Scientist: The target is a NUMOD4 domain-containing protein from Eubacteriales: MEIWKDIEGYEGDYQVSNLGRVKSYKFKKEEGAILKPHKSKREYFVVYLNKKCKRKTCKIHRLVAKAFIPNPSNKELVNHIDGDKLNNKVSNLEWNTHGENIRHALEHGLIKHPKGSKNKLSKEVICITTNQVFGGIREAERITGIDGSGITKCCKGIWKHSGVINGKKAIWMYYEDYKSMWMHD

The starting design is a 68-residue minibinder: MNVDELMYRISNMPDAEEMFRLAEQFIAELRSEGRYDEARMAREGAADILELSGLPGAERFAARLRRQ

Co-folded model of the target and the binder:
Amino acid sequence: MEIWKDIEGYEGDYQVSNLGRVKSYKFKKEEGAILKPHKSKREYFVVYLNKKCKRKTCKIHRLVAKAFIPNPSNKELVNHIDGDKLNNKVSNLEWNTHGENIRHALEHGLIKHPKGSKNKLSKEVICITTNQVFGGIREAERITGIDGSGITKCCKGIWKHSGVINGKKAIWMYYEDYKSMWMHD
Amino acid sequence: MNVDELMYRISNMPDAEEMFRLAEQFIAELRSEGRYDEARMAREGAADILELSGLPGAERFAARLRRQ
Repeated sequence: MEIWKDIEGYEGDYQVSNLGRVKSYKFKKEEGAILKPHKSKREYFVVYLNKKCKRKTCKIHRLVAKAFIPNPSNKELVNHIDGDKLNNKVSNLEWNTHGENIRHALEHGLIKHPKGSKNKLSKEVICITTNQVFGGIREAERITGIDGSGITKCCKGIWKHSGVINGKKAIWMYYEDYKSMWMHD
Repeated sequence: MNVDELMYRISNMPDAEEMFRLAEQFIAELRSEGRYDEARMAREGAADILELSGLPGAERFAARLRRQ
């Protein structure tokens, strides 16, 4: 069954469905008009939403996720579970962090663990398993109890994991390396 | 017709020249009526739809709209 919800900030003008369709009431006021999606250069379906003489390009998968999928952890990415960027049914969408996307790609051999930047000026590190950022190896060791030399080996790509946090093997990266691996949605 | 209806109609057209002609006619109407903000929105929206369409000649027609 197709369910329709208002798009935040466009209430009364546009709705999005759990099947990934967008409807406009801007000229067919009673029944609305189903908008034809456009494929962006990055192969996502988009629509144009108009408000007060301003036009916004909106990715349909994000509109669906915002309307139908709770996001209490404020995760920044919407992932297509089956990998088909054109399948915007709510059942195929999930909120992810950049770290969750990177961890999944590492586990499936789609990317390689970074070996560490040669010209890094920052000592910041992240445990992508927990999404925790630390100001440096010493701070990470003090807070987590995980040996700092092991954290360094992970950041340099020598080890896949160092330590266990909340029952999961901890994956460590220099924060600048982590940011360079971000995938855009 | 308003800008939203224009964009809906041209999104469903299979021919870039037809898309361009409809947009150009509507933009001219808007300008003749002093509706300059709507004319700008129509120009920009139609040009973007043409560019994403992948149709023959669409990029040239989009560029012609943007120069107006």

Where do they meet?

Colleague: The binder's first and third helices lie against target strands and loops. The site offers aromatic surfaces at Phe27, His38 and Tyr48, hydrogen-bonding groups at Tyr14 and Asn50, and positive charges at Lys26 and Arg55. All structures and outcomes here are predictions, untested by experiment.

Scientist: The starting design is our baseline. Its Asp4, in helix 1, hydrogen-bonds to target Tyr14 and Asn50 and rests against Lys26. What does D4R do?

Colleague: Predicted binding is much weaker, and the mutant has no reliable placement. Arginine probably fits this polar spot poorly, and it brings positive charge near target Lys26.

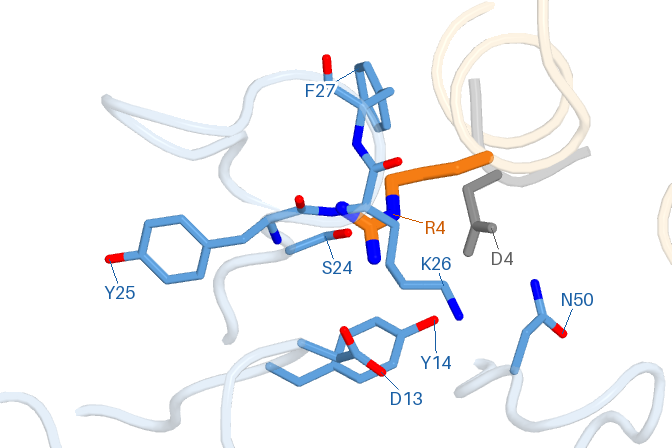
D4R overlaid on the baseline pose near target Tyr14, Lys26 and Asn50, with the old side chain gray, the new one orange and target residues blue. Each close-up shows one of several predicted models, with close polar atoms joined by dashes; the text follows the consensus of the predictions, so the two can differ.

Scientist: Binder Glu5 leans on target Phe27, while Glu44 in helix 3 grazes target Arg55. What about E5S/E44Q?

Colleague: The pair is computed to be strongly unfavorable, leaving the complex uncertain. Serine may cover too little of Phe27, and both changes remove negative charge beside a basic site, but their effects can't be separated.

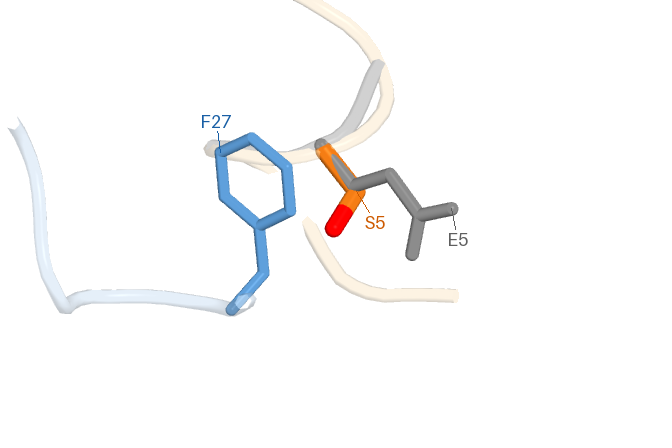
E5S overlaid on the baseline pose beside target Phe27.

Scientist: Binder Tyr8 sits against Phe27 and Ala33 in a target loop. How does Y8L fare?

Colleague: Far weaker binding is predicted, with no clear docking arrangement. Leucine is hydrophobic, but presumably can't replace the broad aromatic ring.

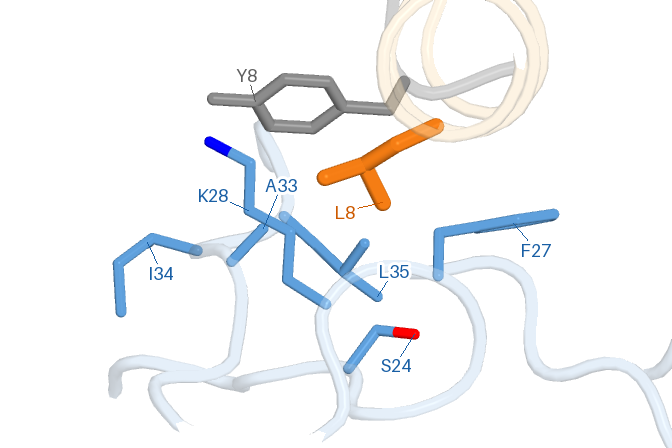
Y8L near target Phe27, Ala33 and Leu35.

Scientist: And M7S/S11N? In helix 1, Met7 contacts target Tyr48 and Arg55, and Ser11 hydrogen-bonds to target His38.

Colleague: Together they are computed to be very unfavorable, and the new contacts are uncertain. Serine may be too short at position 7, or asparagine may disrupt the His38 bond, or both.

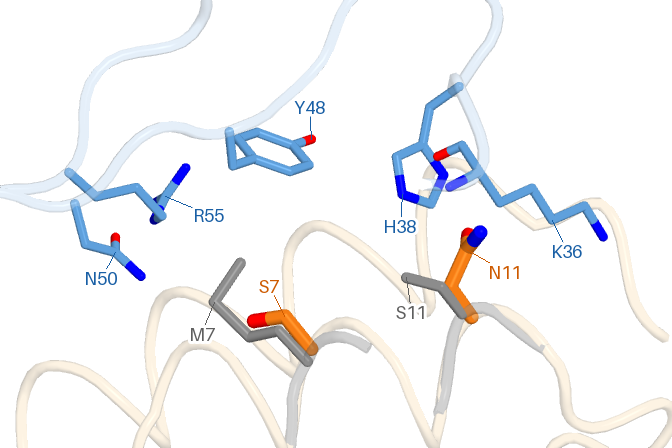
M7S/S11N overlaid on the baseline pose near target His38, Tyr48 and Arg55.

Scientist: What if E5D shortens the binder's glutamate against target Phe27?

Colleague: Predicted binding becomes much weaker, without a dependable pose. The charge is preserved, which suggests that reach matters, or that aspartate's lower helix propensity does.

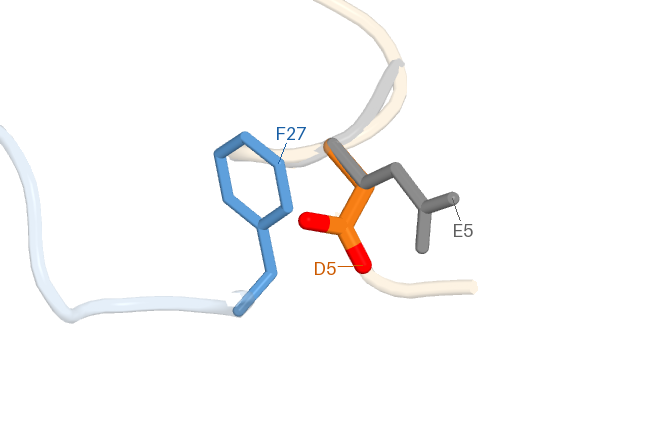
E5D superimposed on the baseline pose next to target Phe27.

Scientist: Neither binder Ile10, in helix 1, nor Pro14, in the following loop, touches the target consistently. What comes of I10V/P14K?

Colleague: It is computed to be favorable, and this mutant becomes the baseline. Neither new residue makes steady target contact, so the contacts don't explain the gain. An effect on the binder's own fold is possible, from either change.

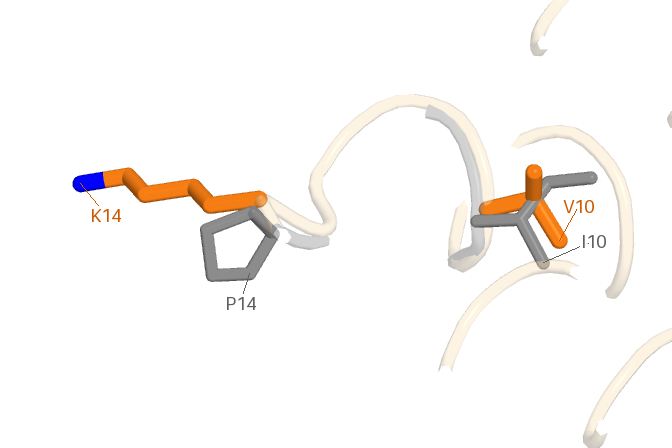
I10V/P14K, with no target residue near enough to draw.

Scientist: On that baseline, how does E5R do, replacing the glutamate beside target Phe27?

Colleague: The change is computed to be highly unfavorable, and the binder's position is unresolved. Length alone seems insufficient, and nearby target Lys28 may repel the arginine.

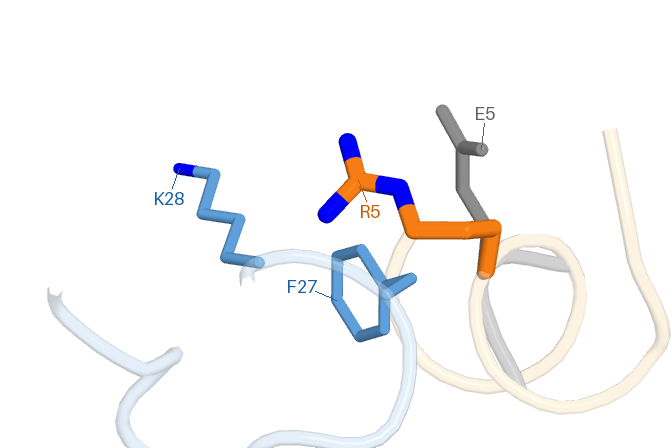
E5R overlaid on the baseline pose near target Phe27 and Lys28.

Scientist: In helix 3, Met41 nestles against target Asn50, Cys53 and Lys54. What happens with M41Q?

Colleague: Predicted binding is far weaker, and no convincing complex emerges. Glutamine is similar in size, so this spot probably prefers methionine's flexible, nonpolar chain to an amide that needs hydrogen-bond partners.

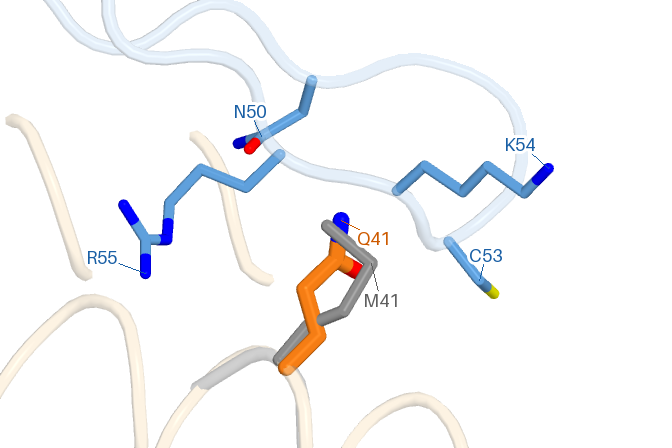
M41Q overlaid on the baseline pose among target Asn50, Cys53, Lys54 and Arg55.

Scientist: D4N/L52A alters the binder's aspartate bonded to target Tyr14 and Asn50, and a leucine that brushes target His38, Lys39 and Tyr48. What follows?

Colleague: This mutant is computed to be strongly unfavorable and can't be placed reliably. Asparagine keeps aspartate's shape but loses its charge and an accepting oxygen, while alanine offers less nonpolar surface than leucine. Either could be responsible.

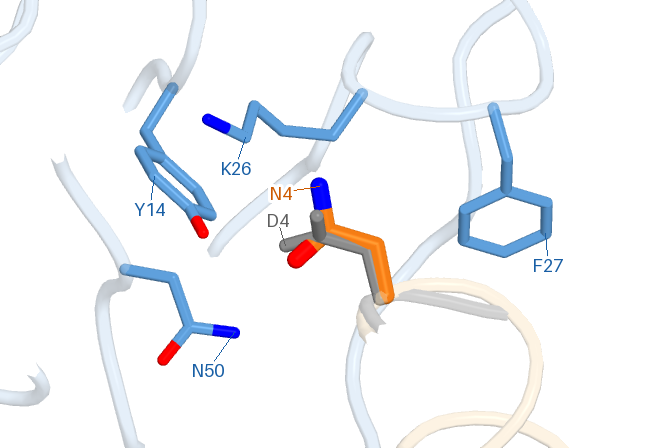
D4N superimposed on the baseline pose near target Tyr14, Lys26 and Asn50.

Scientist: And D4K alone, at that same aspartate beside target Tyr14, Lys26 and Asn50?

Colleague: Much weaker binding is predicted, with no settled arrangement. Lysine's ammonium group can't accept hydrogen bonds and, like arginine, it probably repels Lys26.

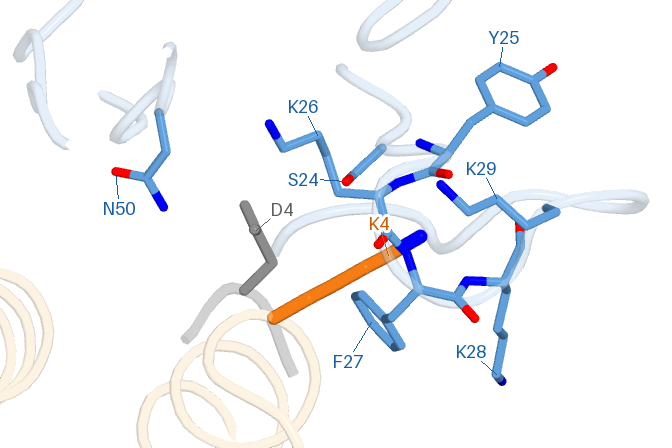
D4K overlaid on the baseline pose near target Lys26, Phe27 and Asn50.

Scientist: Binder Ile49, in helix 3, presses against target His38 and Tyr48. What does I49N give?

Colleague: It is computed to be very unfavorable. Asn49 only skims His38. Binder Met7 also loses target Tyr48 and Arg55, and binder Ser11 loses its His38 bond, although binder Asp4 gains a salt bridge to target Lys26. Isoleucine's nonpolar bulk against the two rings likely helps seat both helices.

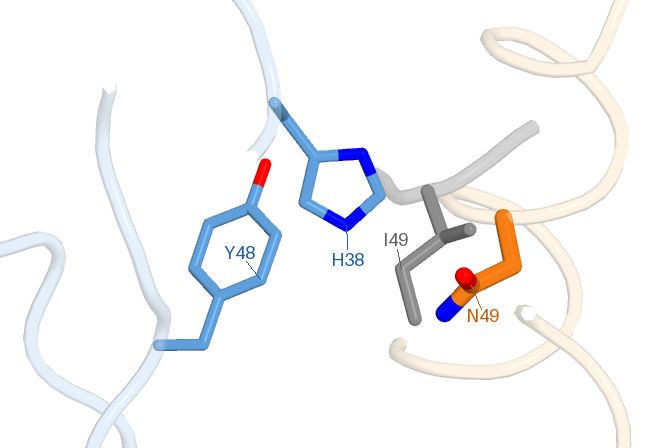
I49N beside target His38 and Tyr48.

Scientist: Binder Arg40 hydrogen-bonds to the backbone of target Cys53. How about R40M?

Colleague: Predicted binding is much weaker, and the docking is uncertain. Methionine's side chain can't donate that bond, which may tether helix 3 to the target loop.

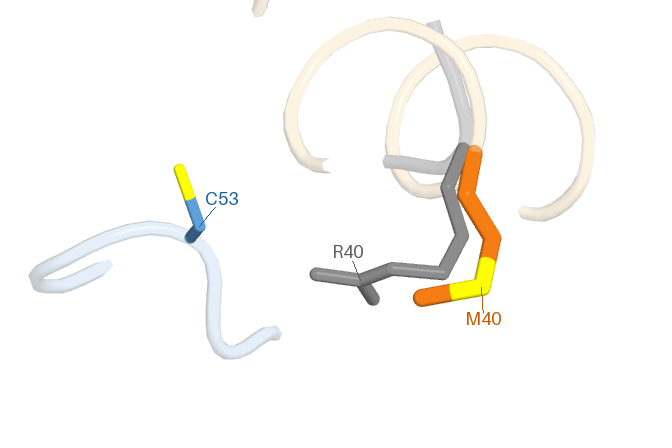
R40M beside target Cys53.

Scientist: E5Q puts an amide where the binder's glutamate meets target Phe27. What is the result?

Colleague: The change is computed to be highly unfavorable, with no trustworthy pose. Glutamine keeps the length and aspartate keeps the charge, yet neither serves, so the position seems to need both.

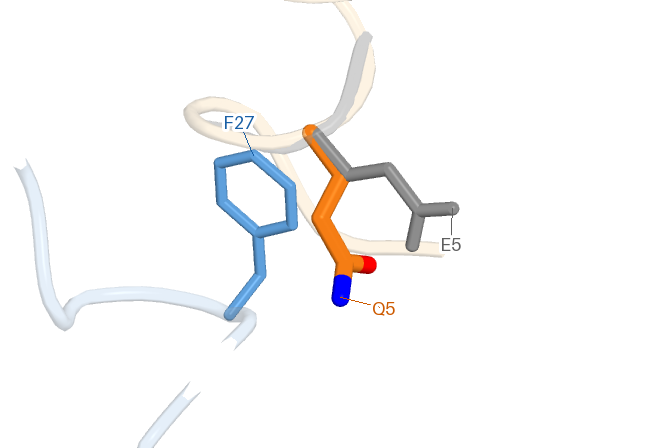
E5Q overlaid on the baseline pose beside target Phe27.

Scientist: What about M7Q, at the binder's methionine lying against target Tyr48 and Arg55?

Colleague: Predicted binding is much stronger, making this the new baseline. Gln7 trades those contacts for a hydrogen bond to target Asn50. Binder Asp4 gains a salt bridge to target Lys26, binder Met41 exchanges target Lys54 for Arg55, and binder Leu52 reaches target Ser40. Glutamine plausibly carries a polar group farther than serine can, letting the neighbors settle more closely.

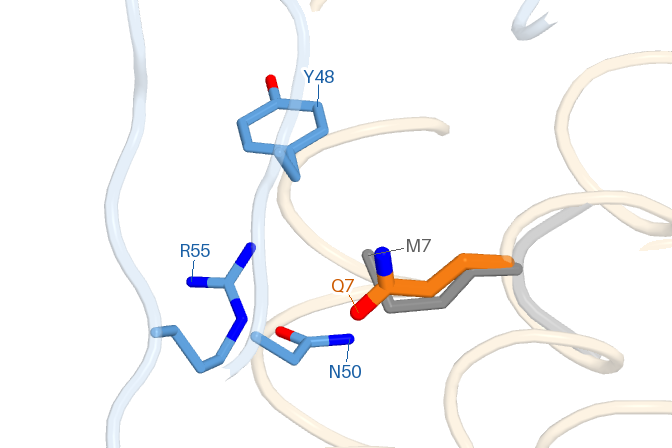
M7Q near target Tyr48, Asn50 and Arg55.

Scientist: From there, what does Y8E do, replacing the binder's ring against target Phe27 and Ala33?

Colleague: It is computed to be strongly unfavorable, leaving no well-defined complex. A carboxylate probably suits this nonpolar patch poorly and, like leucine, it lacks an aromatic face.

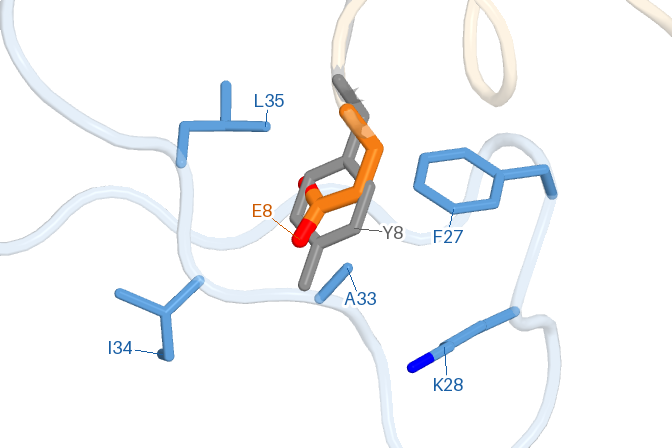
Y8E overlaid on the baseline pose near target Phe27, Ala33 and Leu35.

Scientist: Which design is best overall?

Colleague: The one carrying M7Q/I10V/P14K, whose predicted binding is much stronger than the starting design's and whose interface is modelled with confidence: MNVDELQYRVSNMKDAEEMFRLAEQFIAELRSEGRYDEARMAREGAADILELSGLPGAERFAARLRRQ

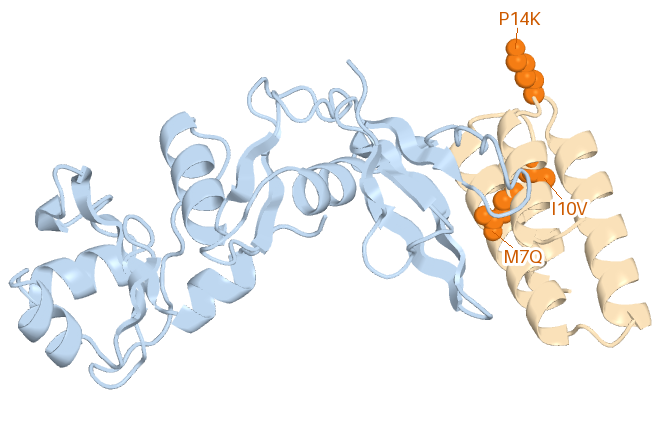
The whole final complex, with the target pale blue, the binder pale orange and the M7Q/I10V/P14K side chains as orange spheres.

Scientist: So what does this target want from a binder?

Colleague: On helix 1, the predictions favor Asp4 for target Tyr14, Asn50 and Lys26, and a long, acidic Glu5 and aromatic Tyr8 around target Phe27. They also favor Gln7 reaching target Asn50, with Ser11 retained for target His38.

On helix 3, they favor a donor, Arg40, for the target's Cys53 backbone, nonpolar Met41 against target Asn50, Cys53 and Arg55, and nonpolar Ile49 against target His38 and Tyr48. Binder Asp48 forms a salt bridge with target Arg55, though no mutant probes it. Away from the interface, Val10 and Lys14 are favored as a pair.

The predictions argue against positive charge at binder positions 4 and 5, losing the ring at 8, and amides at 41 and 49. Even similar side chains need judging by their surroundings: methionine to glutamine is computed to be very favorable at position 7, where it finds a hydrogen-bond partner, and very unfavorable at 41.